Reshaping a nanobody against a CheY-like response regulator

The starting design was a 120-residue nanobody, modelled with its CDR3 loop lying along a strand of the target and its framework resting against a neighbouring helix and loop. The target came from a response regulator with a CheY-like receiver domain and a winged-helix DNA-binding domain. All structures and outcomes here were computed rather than measured, and real binding may differ.

Target sequence: MATILIIDDSPTDVRVFTTLLERAGHQVVAVSSAEEGIERVRTDMPNLVIMDVIMPGMNGFQATRTLTRDPKTQNVPIVMITTKSMETDRVWGLRQGARAFITKPVNEKELLACINELLPSEK

Starting nanobody: QVQLVESGGGLVQPGGSLRLSCAASGFTGTVIASSWVRQAPGEGFEWVSSIDSDGTIYDGDSAKGRFTTSRDDAKNTLYLQMSNLQPEDTGVYYCATLLRITESLWLTSWGQGTQVTVSS

Modelled complex:
């Protein structure tokens, strides 16, 4: 079991991800903006972040860079989830420090396997 | 499971050169890109350079004119040739590989890093 923060401005996506992750036994917290998400990571230090790419204001790439350039938060793994992404978008996310990219619609088995690989060795 | 092992770091004087290696094994999926990333003491990660699967190299500001990224496919090894090193280049250097596991799932795997110290 782990604490997972979702940063996504879509109520539908948040509901889908929350349902999948809670069914798998994880605790889920969700916020709807990159700015709130960054503050929440700094205070709560979740085990993993699910990061939407397209959001009003600061986008998911910018938020990922902010978290990975901060020594206090840099080790929190970030999984970016997006409706469609080009290979160049995924390479750009690597440059920002994202640990994984998943294309929507999300396959439950793939999401859970990805999260398990990225979580700290203590399950 | 991919394993990435960096080597070649060490202590060097300003103006010196080092060649870093990243040996890779256990690939699952398709390698899309490989990158060098560094972390200075007390700071977060900074992207240095990357090379994609077709050999195209993308350099970050820190690599401009001084660092050369290359790959030896026969040895599954990524290289970073660093020249004219300065104290600001001090840090831990990591290799990171972006893998396509399935059409919808791409992962980045990181090595444990190698220390580069530039000091007189």
């Amino acid at each position: 079991m782990a604490t997972i923060l979702i940063i996504d401005d879509s109520p539908t996506d948040v509901r889908v991800f929350t349902t999948l992750l809670e069914r798998a036994g994880h605790q889920v917290v969700a916020v709807s903006s990159a700015e709130e998400g960054i503050e929440r990571v700094r205070t709560d230090m979740p085990n993993l972040v699910i990061m939407d790419v397209i959001m009003p204001g600061m986008n998911g790439f910018q938020a990922t860079r902010t978290l990975t350039r901060d020594p206090k938060t840099q080790n929190v793994p970030i999984v970016m989830i997006t409706t469609k992404s080009m290979e160049t978008d995924r390479v750009w996310g690597l440059r920002q420090g994202a640990r994984a990219f998943i294309t929507k619609p999300v396959n439950e088995k793939e999401l859970l396997a990805c999260i398990n690989e990225l979580l700290p060795s203590e399950k | 499971q991919v394993q990435l092992v960096e080597s070649g770091g060490g202590l060097v004087q300003p103006g010196g050169s080092l060649r870093l290696s990243c040996a890779a094994s256990g690939f699952t999926g398709t390698v899309i890109a490989s990158s060098w990333v560094r972390q200075a003491p007390g700071e977060g990660f900074e992207w240095v350079s990357s090379i994609d699967s077709d050999g195209t190299i993308y350099d970050g500001d820190s690599a401009k004119g001084r660092f050369t990224t290359s790959r030896d496919d026969a040895k599954n090894t990524l290289y970073l040739q660093m020249s004219n090193l300065q104290p600001e280049d001090t840090g831990v250097y990591y290799c990171a590989t972006l893998l396509r596991i399935t059409e919808s799932l791409w992962l980045t795997s990181w090595g444990q890093g190698t220390q580069v110290t530039v000091s007189s």

With residues numbered sequentially along each chain, not by an antibody scheme, the binder's S104, W106 and T108 made backbone hydrogen bonds with the target's T103, F101 and R99, respectively. The binder's I32, A33, W47 and L98 covered the target helix bearing E87, R90, V91 and R95.

Incorporating Y58E in CDR2 was predicted to boost affinity. The tyrosine had only grazed the target's R95, whereas glutamate lay against it and formed a salt bridge, and the binder's S50 gained a hydrogen bond to the same arginine. Pairing opposite charges probably explained the gain, and this mutant became the running best.

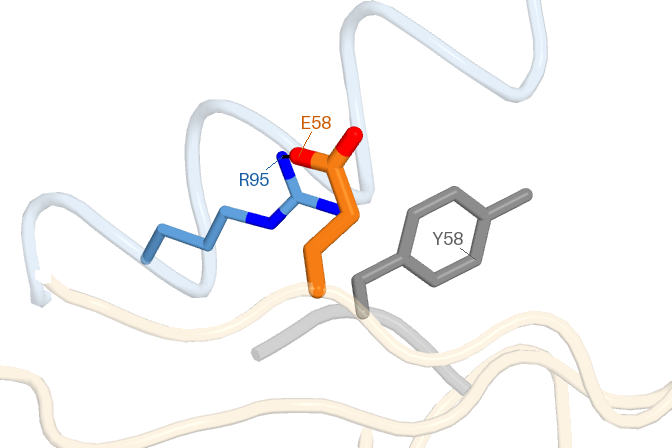
Y58E beside the target's R95, with the old side chain in gray, the new one in orange and the target in blue. In every panel, a dashed line is a polar contact in that particular model; the discussion ignores those that don't recur across predictions.

With I32F in CDR1, the modelled interaction was essentially undisturbed. Phenylalanine leaned on the target's E87 as isoleucine had, while the binder's W110 lost contact with the target's R99. The larger ring found no new partner, and isoleucine stayed.

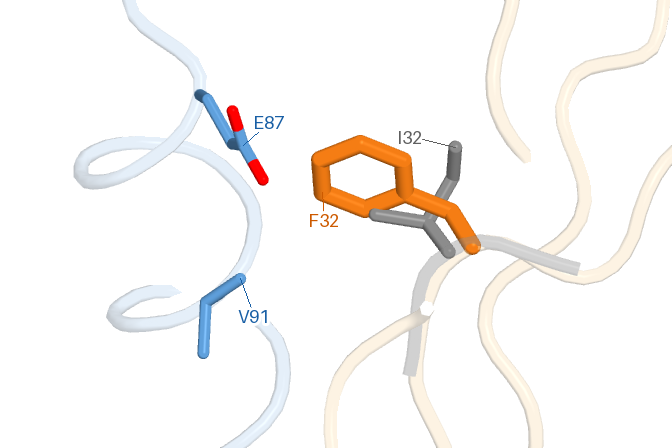
I32F with the target's E87 and V91.

The model suggested that S50E in CDR2 severely hindered recognition of the target. Serine had hydrogen-bonded to the target's R95, but with glutamate the nanobody could not be placed reliably. Although an acid near arginine sounds attractive, this one may have been too long, or too close to the binder's own E58.

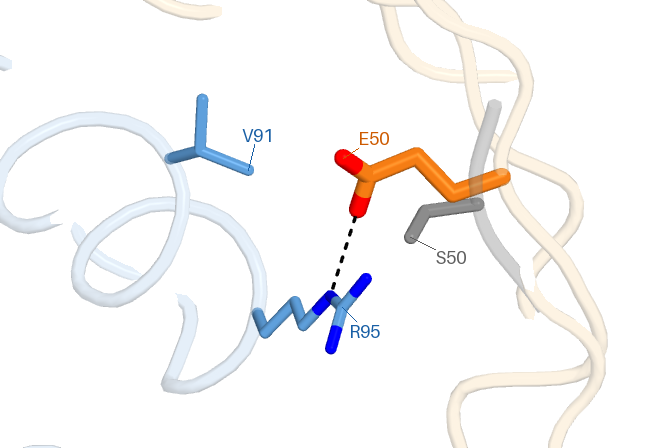
S50E with the target's V91 and R95.

The S50R mutant looked, in prediction, like a far worse binder than the running best. It too gave no trustworthy arrangement to compare with serine's bond to the target's R95. Repulsion between arginines was possible, but the failure of both charges suggested little room for a long, charged side chain.

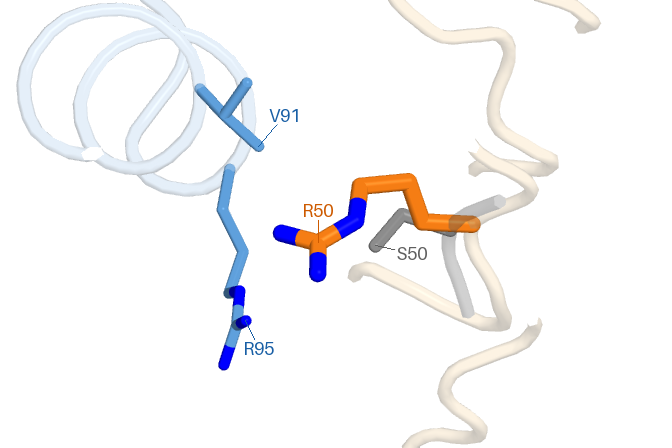
S50R with the target's V91 and R95.

Next L105P in CDR3 was examined, and it diminished predicted binding. Leucine had nestled against the target's I102, E110 and C114, and proline no longer reached C114. The binder's T102 also let go of the target's E110, and the binder's S104 bonded to the target's T103 through its side chain instead of its backbone. Proline's short, rigid ring probably both reduced packing and bent the loop.

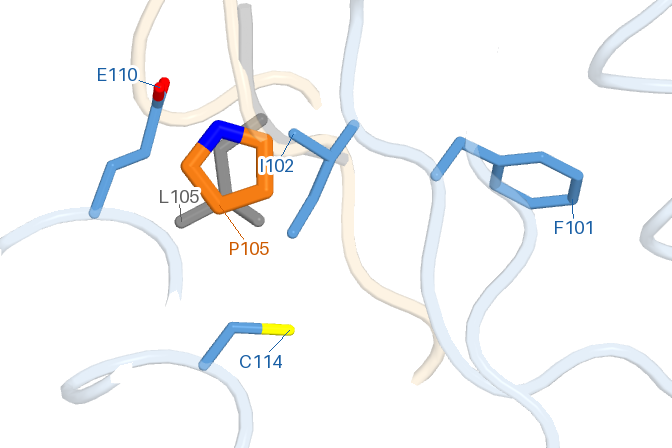
L105P with the target's F101, I102, E110 and C114.

The S50T mutant was expected to bind more tightly than the running best. Serine's hydrogen bond to the target's R95 gave way to packing against that residue, while the binder's E58 lay less closely along the arginine but kept its salt bridge. Threonine's extra methyl group may have filled a space too small for glutamate or arginine. S50T was carried forward with Y58E.

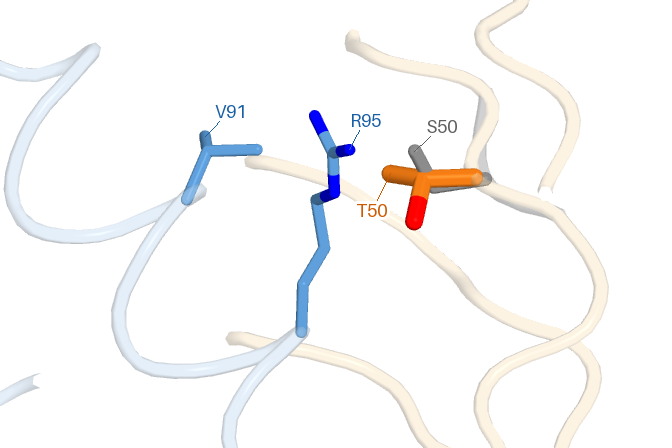
S50T with the target's V91 and R95.

Incorporating T108V in CDR3 raised the predicted affinity. Valine gave up threonine's side-chain hydrogen bonds to the backbone of the target's A98 and R99, but kept the main-chain bond to R99 and the packing against L94 and R99. The binder's L98 also gained contact with the target's F101. A nonpolar group of similar shape apparently suited this partly greasy patch, and T108V joined the running best.

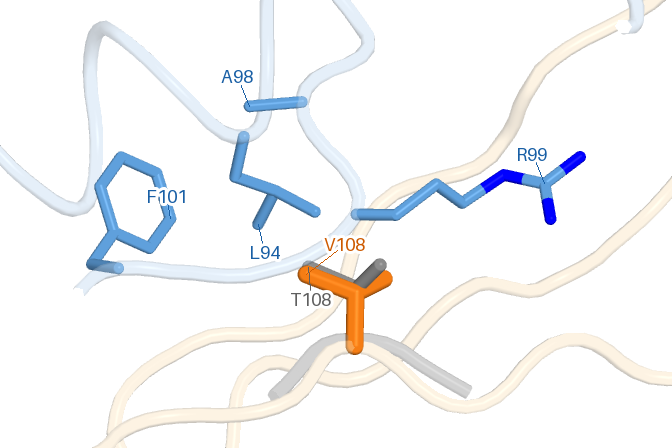
T108V with the target's L94, A98, R99 and F101.

After S104G in CDR3, the computed interaction was about as strong as before. Glycine preserved the backbone pairing with the target's T103 and used its own backbone to bond to the target's E110. The serine side chain seemed dispensable, but the replacement brought no advantage and was not kept.

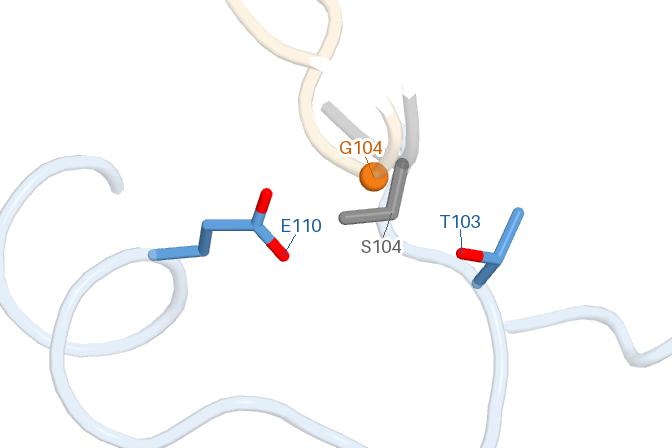
S104G with the target's T103 and E110.

The model indicated that V108P greatly impaired recognition. Valine had touched the target's L94 and paired with the backbone of its R99, whereas the proline mutant had no dependable placement. Proline lacks an amide hydrogen and restricts the chain's shape, so it plausibly broke that pairing.

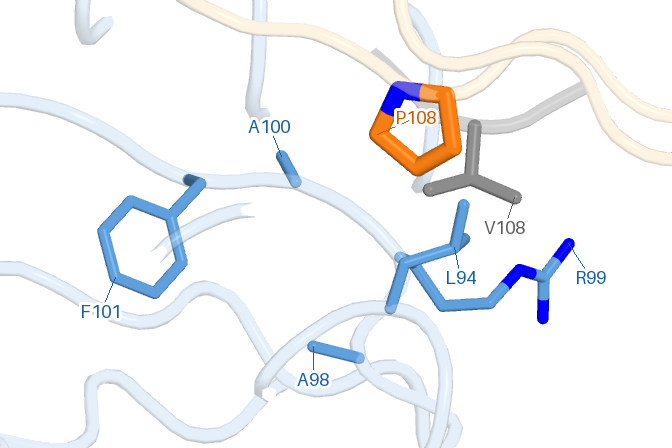
V108P with the target's L94, A98, R99, A100 and F101.

The L98I mutant in CDR3 looked like a much weaker predicted binder than the running best. Leucine had fitted against the target's R90, V91 and F101, but isoleucine met L94 instead. The binder's I32 and A33 also lost their hold on the target's E87 and V91. Moving the side chain's branch closer to the backbone seemed enough to shift how the nanobody sat on the helix.

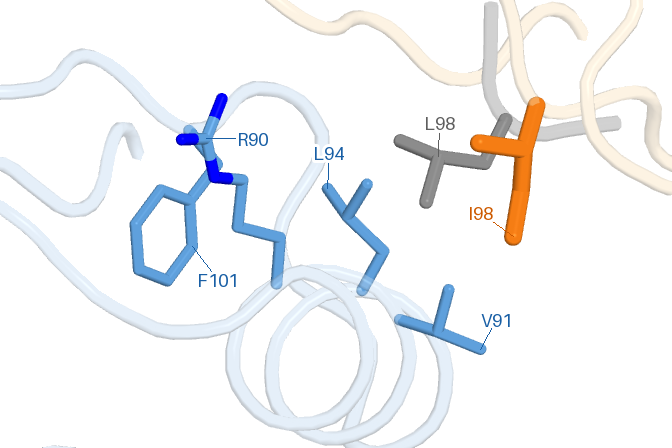
L98I with the target's R90, V91, L94 and F101.

When L107W in CDR3 was examined, modelled binding was diminished. Leucine had merely brushed the target's R99, A100, C114 and E117, while tryptophan pressed against C114, E117 and L118. The closer contact did not explain the loss, though the bulky ring may have been awkward to accommodate.

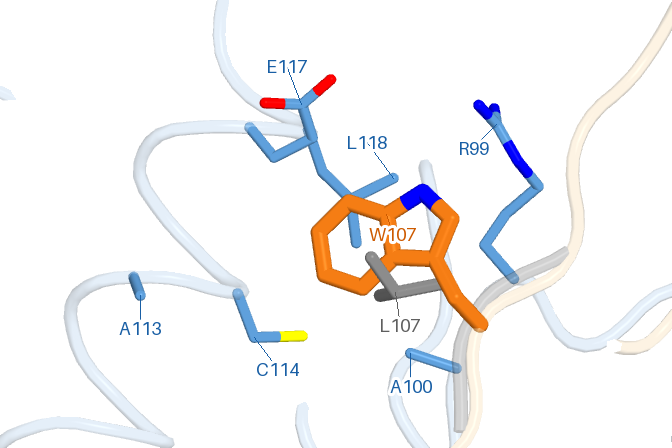
L107W with the target's R99, A100, A113, C114, E117 and L118.

The E103D mutant in CDR3 was expected to bind about as well as the running best. Both acids only skimmed the target's T103, so shortening the side chain presumably had little to disturb. Glutamate was retained.

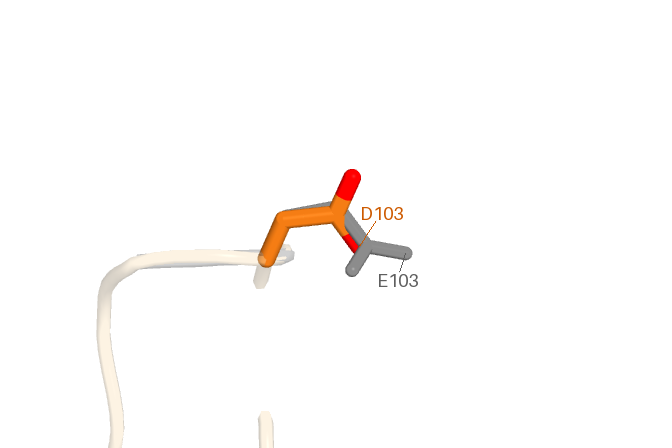
E103D, with no target residue close enough to be drawn.

Incorporating T30I in CDR1 did not appreciably alter predicted affinity. Neither residue made lasting contact with the target, which probably left the added nonpolar surface with nothing to cover. Threonine remained.

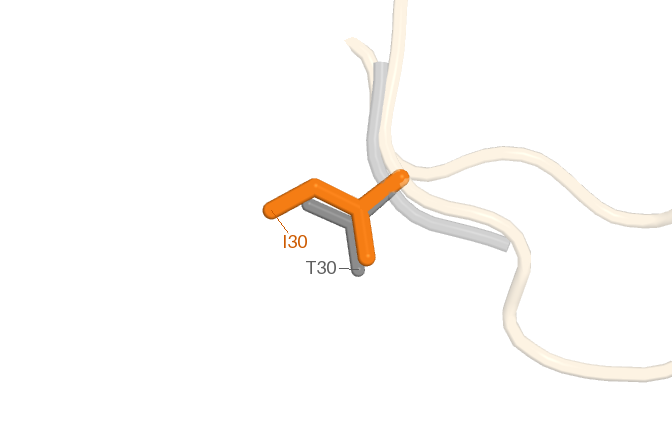
T30I, with no target residue near enough to be shown.

With S104I, the predicted interaction was neither reinforced nor undermined. Isoleucine traded serine's hydrogen bond to the target's E110 for packing against that residue and the target's T103, while the binder's W106 lost contact with T103. The backbone pairing survived and may have mattered more than the side chain. The running best was unchanged.

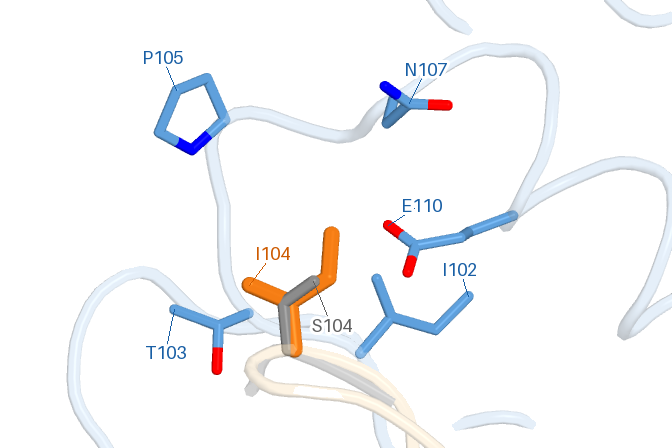
S104I with the target's I102, T103, P105, N107 and E110.

The model suggested that S104D had little effect on recognition. Aspartate rested against the target's T103, which again lost contact with the binder's W106, and it brought a like charge near the target's E110. As with glycine and isoleucine, the backbone bond to T103 persisted, which likely explained the tolerance. Serine was kept.

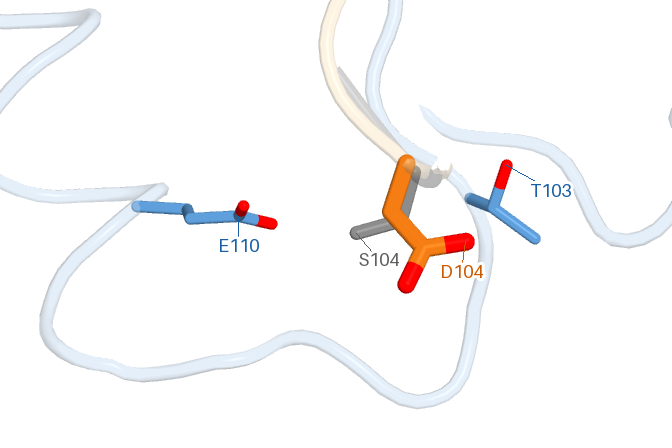
S104D with the target's T103 and E110.

The best design overall carried Y58E, S50T and T108V. It was predicted to be a far better binder than the starting nanobody, and its interface was modelled with confidence.

Final nanobody: QVQLVESGGGLVQPGGSLRLSCAASGFTGTVIASSWVRQAPGEGFEWVSTIDSDGTIEDGDSAKGRFTTSRDDAKNTLYLQMSNLQPEDTGVYYCATLLRITESLWLVSWGQGTQVTVSS

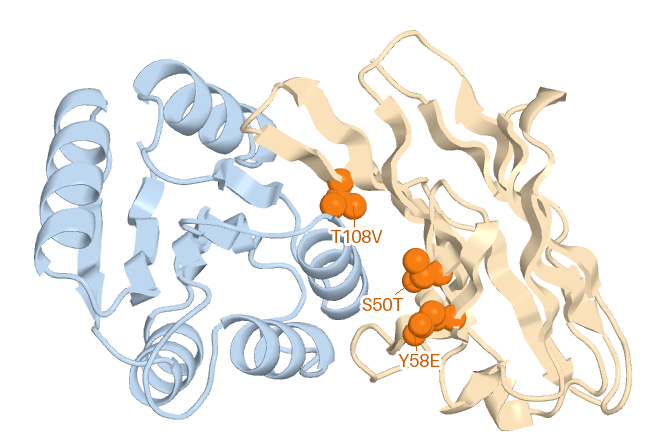
The final complex, with the target in pale blue, the binder in pale orange and the side chains that differ from the start as orange spheres.

Taken together, the predictions favored a binder that fitted closely around the target's R95 and paired its CDR3 backbone with the target's R99, F101 and T103. Beside the arginine, they preferred glutamate at binder position 58 for a salt bridge and a small, uncharged threonine at 50. In CDR3, they favored leucine at 98 against the target's R90, V91 and F101, leucine at 105 reaching the target's C114, and a compact, nonpolar valine at 108 beside the target's L94. The binder's W106 and framework residues Q39, F45, W47 and W110 also lined the interface, but were never varied.

The predictions argued against long, charged side chains at binder position 50, proline at 105 or 108, isoleucine at 98 and tryptophan at 107. Positions 30, 32 and 103 tolerated the replacements tried without benefiting, and at 104 the target appeared to need the backbone more than any particular side chain.